# Designing a minibinder against a bacterial ester cyclase

Target, a bacterial ester cyclase: MSSEPLKMNVRRFIEQGFNRQDMAEFDRYFSPQVVDHALPPGMPAGREGRKRFAQAFFAAFPDIHVHIEDLLAEGDRTVARWSAHGTHQGELMGIPATGKTVNLTGIAIDRFENGQSVEHWEIIDQVGLMQQLGVMPAS

Starting binder and first working design: DDEELKKMAEEFLKLLEEHKLDEENAKQLFWFFKKAARQLGADDELLEELEKAFQKFLKKLEKKKKQ

Co-folded model of the target and the binder:
């Protein structure tokens, strides 16, 4: 399987889905039964959990924007190294808006079947996120 | 340093109490906190200790909601 269609799919999702906050692109990109290893507890299983989690972030960071720094594909998997910036302007998990600018980095892995992500992993700079939100000390 | 991480956990739990978070929000924030603690070097034993402390916090939170 060529790596270019998978990489194009990831680019489209990030640029048209995530950065434009378009839930129809989430429905196109994720399988309804995606196994998402990067969701906190209390989220629905599958695509609905990913959508709900993303919507919580969009409400908290209305201006959030993701840049792809590296994008690789091998077999049925992609690896995206990304950076993101936004302003904490809404409530997030009960923490009121801080007005602070956040800058984050992360790496996501997706496994695809029939053009849709069926399994998702992600690691982010978690210490940086918590510190920038004011819920962990910066030292 | 386990001692520093435990201090950060105490400060984190105090912050959750000050914001009067519901159980769902507290669980989600703690999940993020555990990931941050792992990135700062917490081993499995320390994370289990932090989980036990959080469960005590949740019981405290539940009692307050019933009053």
């Amino acid at each position: 399987m060529s790596s270019e269609p998978l990489k194009m799919n990831v680019r489209r999702f990030i640029e048209q889905g995530f950065n434009r906050q378009d839930m129809a692109e989430f429905d196109r990109y994720f399988s309804p039964q995606v196994v998402d290893h990067a969701l906190p507890p209390g989220m629905p299983a599958g695509r609905e959990g990913r959508k709900r989690f993303a919507q919580a972030f969009f409400a908290a960071f209305p201006d959030i924007h993701v840049h792809i720094e590296d994008l690789l594909a091998e077999g049925d998997r992609t690896v995206a190294r990304w950076s993101a910036h936004g302003t904490h302007q809404g409530e997030l998990m009960g923490i009121p808006a801080t007005g602070k600018t956040v800058n984050l980095t992360g790496i996501a892995i997706d496994r695809f079947e029939n053009g849709q992500s069926v399994e998702h992993w992600e690691i982010i700079d978690q210490v940086g996120l918590m510190q920038q939100l004011g819920v962990m000390p910066a030292s | 340093d386990d001692e520093e991480l435990k201090k950060m956990a105490e400060e984190f739990l105090k912050l959750l109490e000050e914001h009067k978070l519901d159980e769902e929000n507290a669980k989600q924030l703690f999940w993020f906190f555990k990931k941050a603690a792992r990135q700062l070097g917490a081993d499995d034993e320390l994370l289990e200790e932090l989980e036990k402390a959080f469960q005590k916090f949740l019981k405290k939170l539940e009692k307050k909601k019933k009053q």

All structures and binding outcomes here are computed predictions, and none has been checked by experiment.

## Mutant 1

Q: What does L15N + W31H + F32A do to the binder?

A: Computed binding drops sharply, so the starting design stays. Binder W31 lies against target residues A38 to P41, F32 against target F53, M93, Q126, L129 and M130, and L15 against target V135. The mutant cannot be placed reliably, probably because so much nonpolar surface disappears at once.

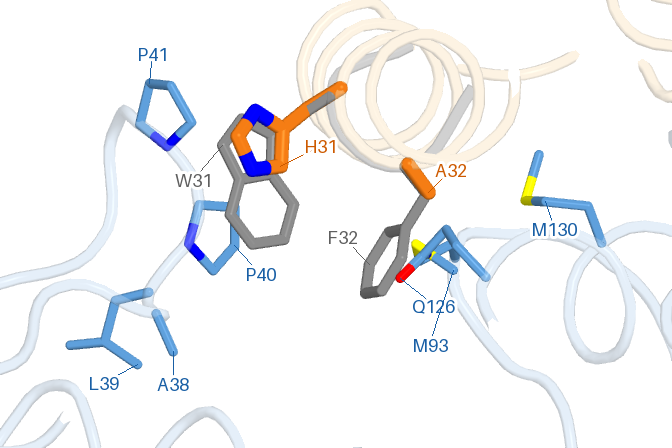
F32A and W31H near target P40, M93 and M130, with old side chains gray, new ones orange and target residues blue. Here and below, any dashes link polar atoms that lie close in one sampled model; the description keeps to bonds found in a majority of the models.

## Mutant 2

Q: How does L15Y + L29I + F32M fare?

A: Predicted binding is about the same, and the mutant is set aside. Binder Y15 still meets target V135, and I29 still meets target M93 and I95. M32 keeps the phenylalanine's partners except target F53. These sites seem to accept other largely hydrophobic side chains.

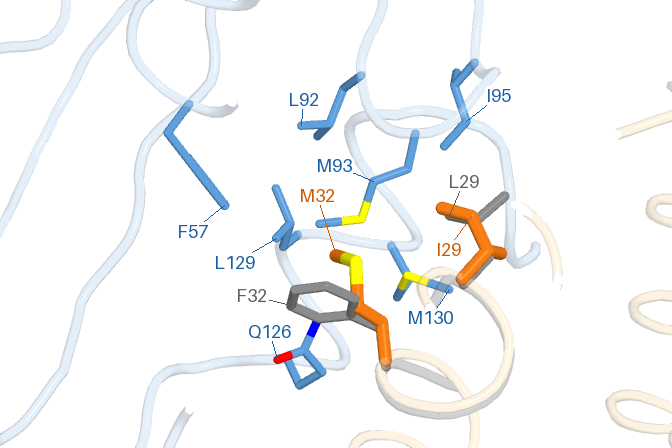
F32M and L29I beside target M93, I95, Q126 and M130.

## Mutant 3

Q: What follows from H19A + E24R + L40Y?

A: This is a far poorer predicted binder and is discarded. No dependable complex emerges, leaving the cause uncertain. Alanine may forfeit the contacts of binder H19 with target I95 and P96, while tyrosine may crowd target V127. Binder E24 only grazes target G42 beforehand.

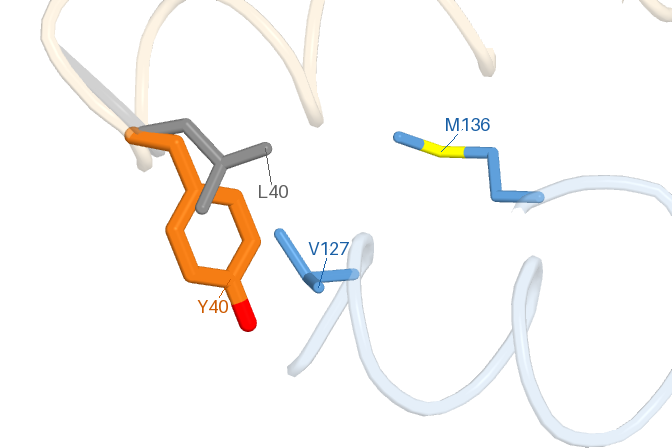
L40Y, overlaid on the working design's pose, near target V127 and M136.

## Mutant 4

Q: What is the effect of N25Q + A36S + L40F?

A: Computed binding falls steeply, and nothing is kept. Binder N25 rests on target M93, L40 on target V127, and A36 among target Q126, V127 and M136. All three side chains grow, so crowding is plausible, but there is no trustworthy pose to inspect.

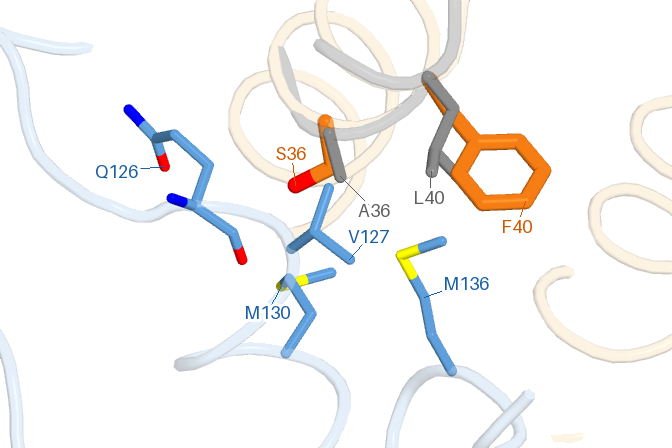
A36S and L40F with target Q126, V127 and M136.

## Mutant 5

Q: How does F32M + A37M + K65R compare?

A: It is a better predicted binder and becomes the working design. On the second helix, M32 gives up target F53 but retains M93, Q126, L129 and M130, and binder F33 gains target M130. Binder M37 brushes target M136, while R65 has no lasting contact. Flexible methionine may help its neighbours settle, although F32M also appears in mutant 2 without a net gain.

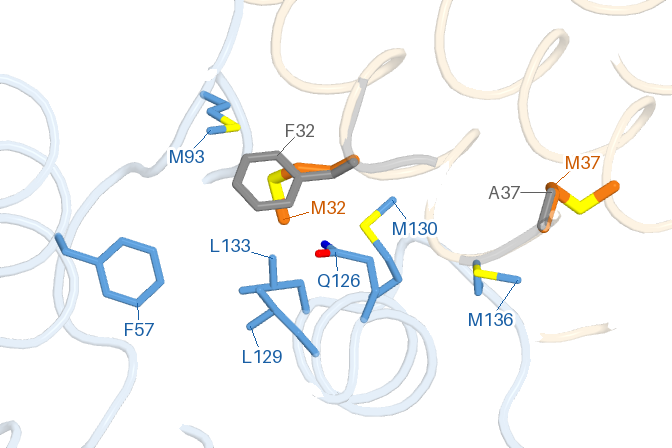
F32M and A37M among target M93, L129, M130 and M136.

## Mutant 6

Q: What happens with N25D + F33M?

A: Computed binding goes down, so both mutations are dropped. Binder D25 still touches target M93 and G94, but puts a negative charge near target E91. M33 keeps the ring's partners, target M130 and M136. Charge repulsion is a likely cost, though losing the ring could also matter.

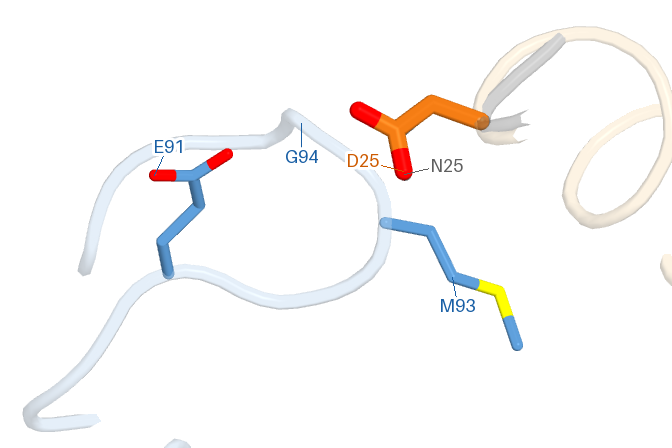
N25D beside target E91, M93 and G94.

## Mutant 7

Q: Where does M32L + A36W lead?

A: To a much poorer predicted binder, which is rejected. Binder W36 reaches target P137 and S139, while L32 loses target M93, L129 and M130. The binder shifts, and its Q28 loses a hydrogen bond to the backbone of target P41. Tryptophan probably cannot fit where alanine sits.

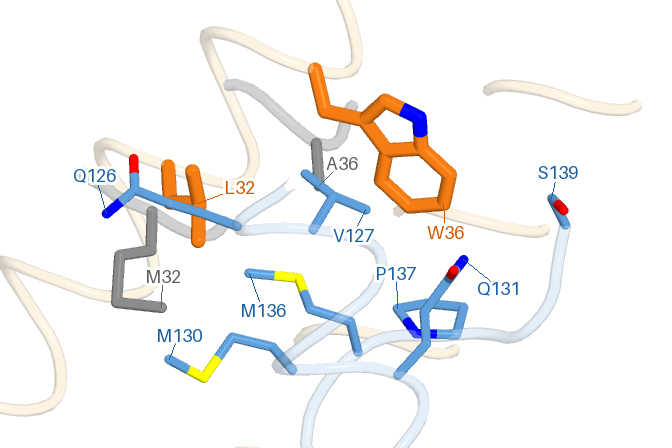
M32L and A36W near target Q126, V127, M136 and P137.

## Mutant 8

Q: Does L21M + N25S + F33W change the prediction?

A: Hardly, and the working design stands. In the binder's loop, M21 adds target I95 to its contact with G94. Meanwhile S25 loses target G94, W33 loses target M130, and the hydrogen bond from binder Q28 disappears. Gains and losses appear to cancel.

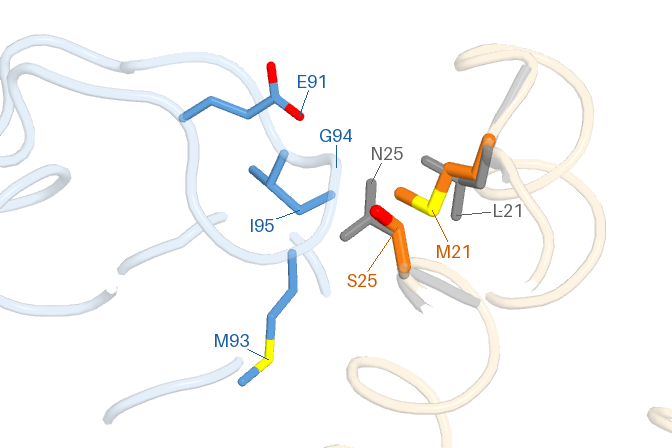
L21M and N25S alongside target M93, G94 and I95.

## Mutant 9

Q: What comes of L15M + E24I + Q28D?

A: Computed binding stays roughly level, and the mutations are left behind. Binder M15 keeps target V135. E24I removes a salt bridge to target R52, and Q28D removes the hydrogen bond to target P41 while preserving contact with P40 and M93. Neither polar link seems essential.

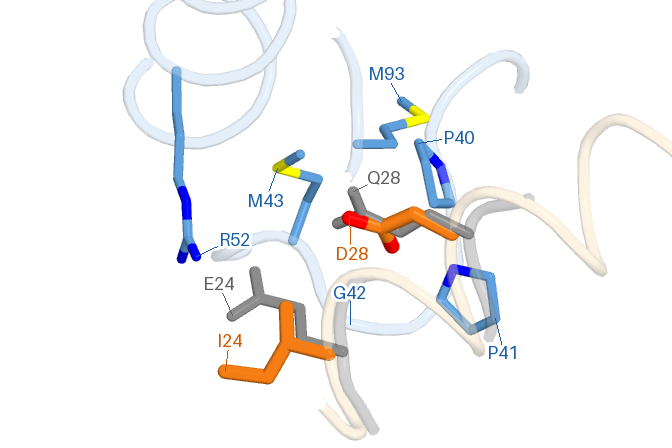
Q28D and E24I near target P40, P41, R52 and M93.

## Mutant 10

Q: How does L5F + L15Y turn out?

A: Computed binding goes up, and both mutations carry forward. On the first helix, Y15 meets target V135 as leucine does, and binder F12 now joins it, while M8 loses target P137. Binder F5 makes no persistent contact. Fuller aromatic cover of V135 may help, but mutant 2 has that too, so an indirect contribution from F5 is possible.

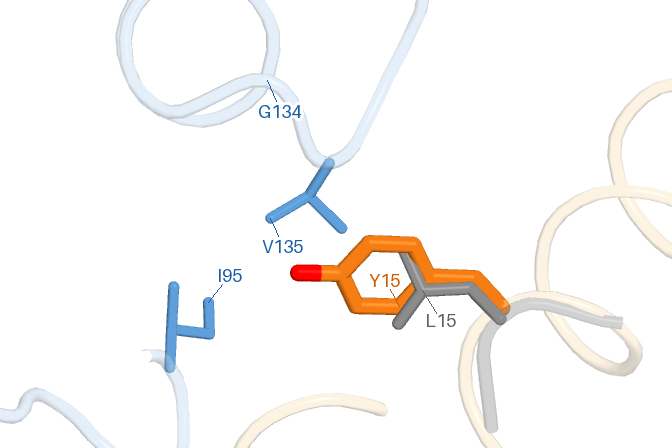
L15Y with target I95, G134 and V135.

## Mutant 11

Q: What is the result of L21I + K63E?

A: The pair gives a better predicted binder, the new working design. Binder I21 sits against target G94 just as leucine does, and position 63 stays off the interface. Binder M37 now settles against target M136, but the contacts otherwise do little to explain the gain.

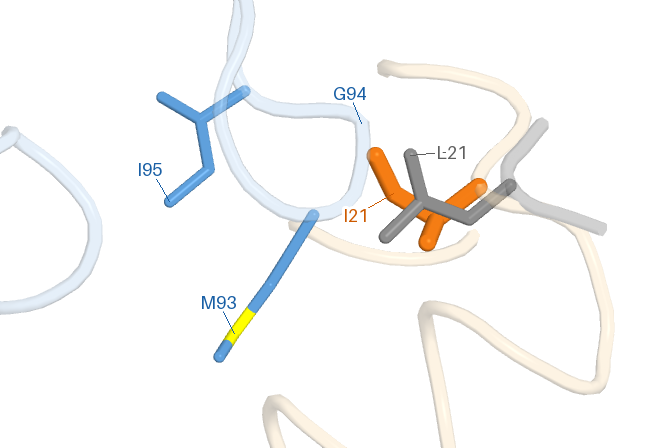
L21I next to target M93, G94 and I95.

## Mutant 12

Q: How does the design respond to F33Y + A36V?

A: Predicted binding suffers badly, and neither mutation stays. Binder Y33 keeps target M130 and M136, and V36 adds those same residues to the alanine's contacts. Yet binder Q39 loses its hydrogen bonds to the backbone of target I124 and Q126. Branched valine probably props the helix away, showing how extra contacts can accompany a poorer fit.

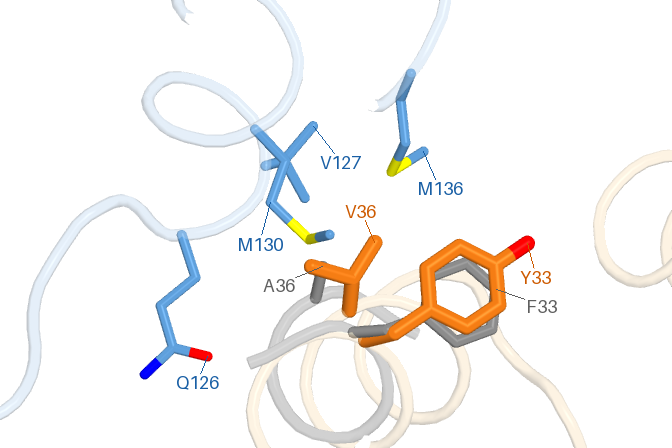
A36V and F33Y among target Q126, V127, M130 and M136.

## Mutant 13

Q: What does I21T + L29N bring?

A: A large fall in computed binding, so the working design is unchanged. Binder T21 only skims target G94. N29 still touches target I95, but trades nonpolar contact with M93 for a hydrogen bond to its backbone. That bond probably cannot repay the cost of stripping water from an amide in a hydrophobic patch.

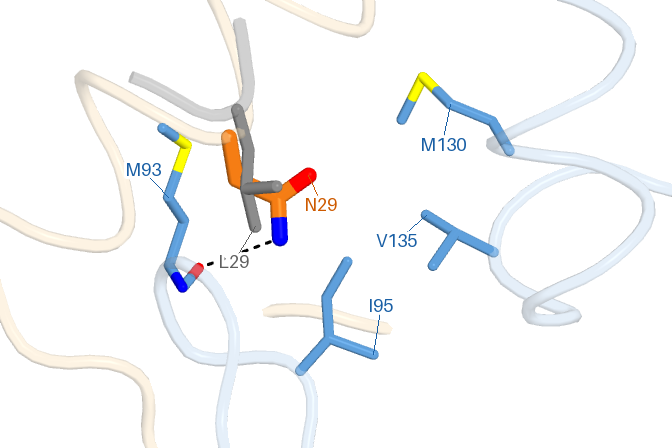
L29N near target M93, I95, M130 and V135.

## Mutant 14

Q: What about F12L + Y15F?

A: The mutant is a poorer predicted binder and is not adopted. Binder F12 spans target M130 and V135, whereas L12 scarcely reaches V135. F15 keeps V135 and adds target I95, but binder F33 loses target M136. The smaller side chain at 12 is the likelier cause, though it is not tested alone.

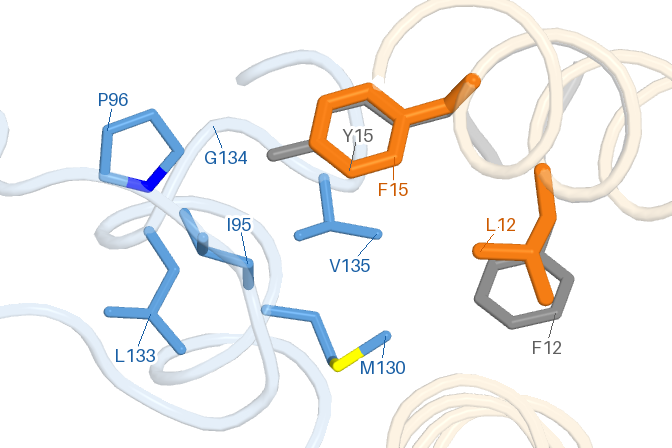
Y15F and F12L beside target I95, M130 and V135.

## Mutant 15

Q: How does M8K + H19N + Q28Y + L29V perform?

A: Computed binding rises, and all four enter the working design. Binder Y28 gives up the hydrogen bond to target P41 but adds M43 to its contacts with P40 and M93. N19 engages target P96 more fully, V29 retains target M93 and I95, and K8 grazes target M136. Binder W31 gains target F53, while M32 loses target M93 and L129. Broader aromatic packing may explain the rise, but no single mutation can be credited.

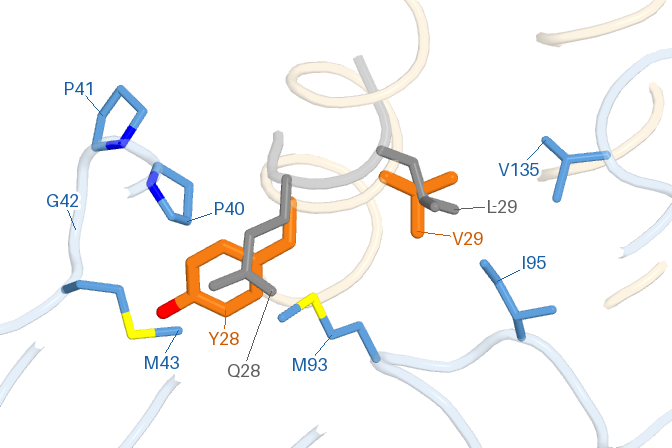
Q28Y and L29V with target P40, M43, M93 and I95.

## Mutant 16

Q: What does N25K + A36I do?

A: It yields a far poorer predicted binder and is dropped. Binder N25 touches target M93 and G94, and A36 touches target Q126 and V127, but the mutant has no reliable placement. As with valine, excess bulk at 36 is the suspected cause.

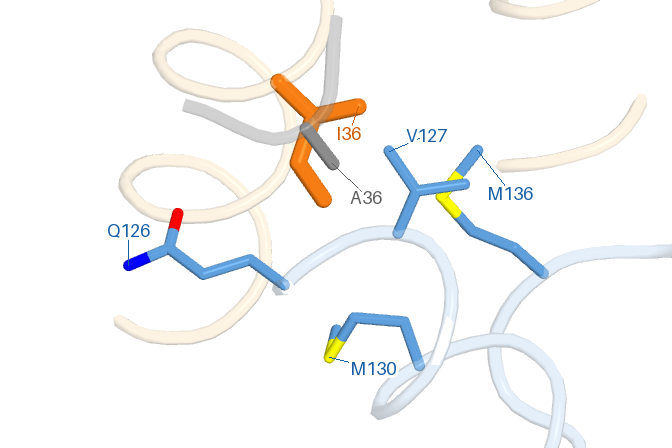
A36I near target Q126, V127, M130 and M136.

## Mutant 17

Q: How does W31A + A36Q compare with the working design?

A: Computed binding plunges, and the mutant is rejected. No convincing complex is found. W31A removes the ring covering target A38 to P41 and F53, while A36Q puts a long polar side chain where alanine meets target Q126 and V127. Either could be enough.

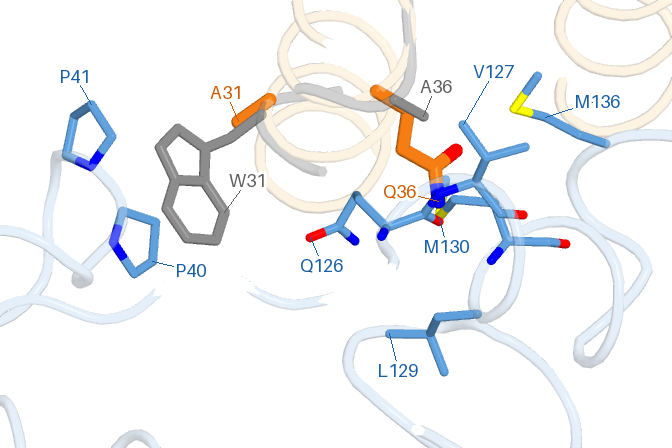
A36Q and W31A, overlaid on the working design's pose, near target P40, P41, Q126 and V127.

## What the target wants

Mutant 15 is the best design overall and a far better predicted binder than the start: DDEEFKKKAEEFLKYLEENKIDEENAKYVFWMFKKAMRQLGADDELLEELEKAFQKFLKKLEEKRKQ

It carries L5F + M8K + L15Y + H19N + L21I + Q28Y + L29V + F32M + A37M + K63E + K65R, and its interface is modelled with confidence.

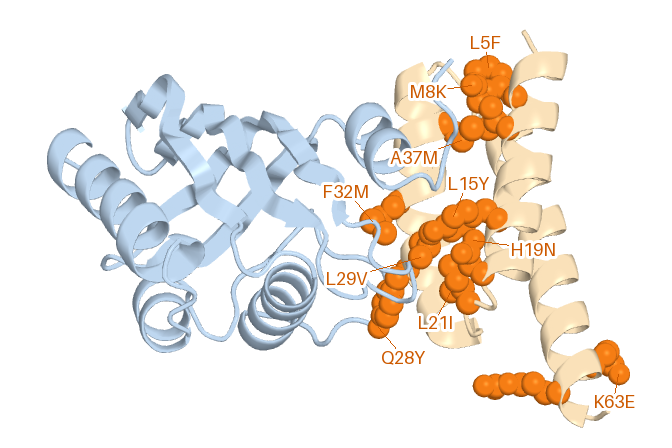
The final complex, with the target pale blue, the binder pale orange and side chains that differ from the start as orange spheres.

The predictions favor a mostly hydrophobic face centred on the binder's second helix. Aromatic Y28 and W31 cover the target loop around P40. An aliphatic residue at binder position 29 suits target M93 and I95, while binder M32, F33 and L40 meet target M130, M136 and V127 respectively. Binder Q39 supplies an amide that hydrogen bonds to the backbone of target I124, Q126 and V127. Alongside this helix, the favored design sets rings at 12 and 15 against target V135, N19 against target P96, and I21 against target G94.

The predictions most consistently favor keeping alanine at binder position 36: every replacement fares far worse, although each comes with other mutations. They also argue, again from combined mutations, against a negative charge at 25 near target E91, small polar residues at 15, 21 or 29, smaller side chains at 12 or 31, alanine at 32, and aromatic bulk at 40.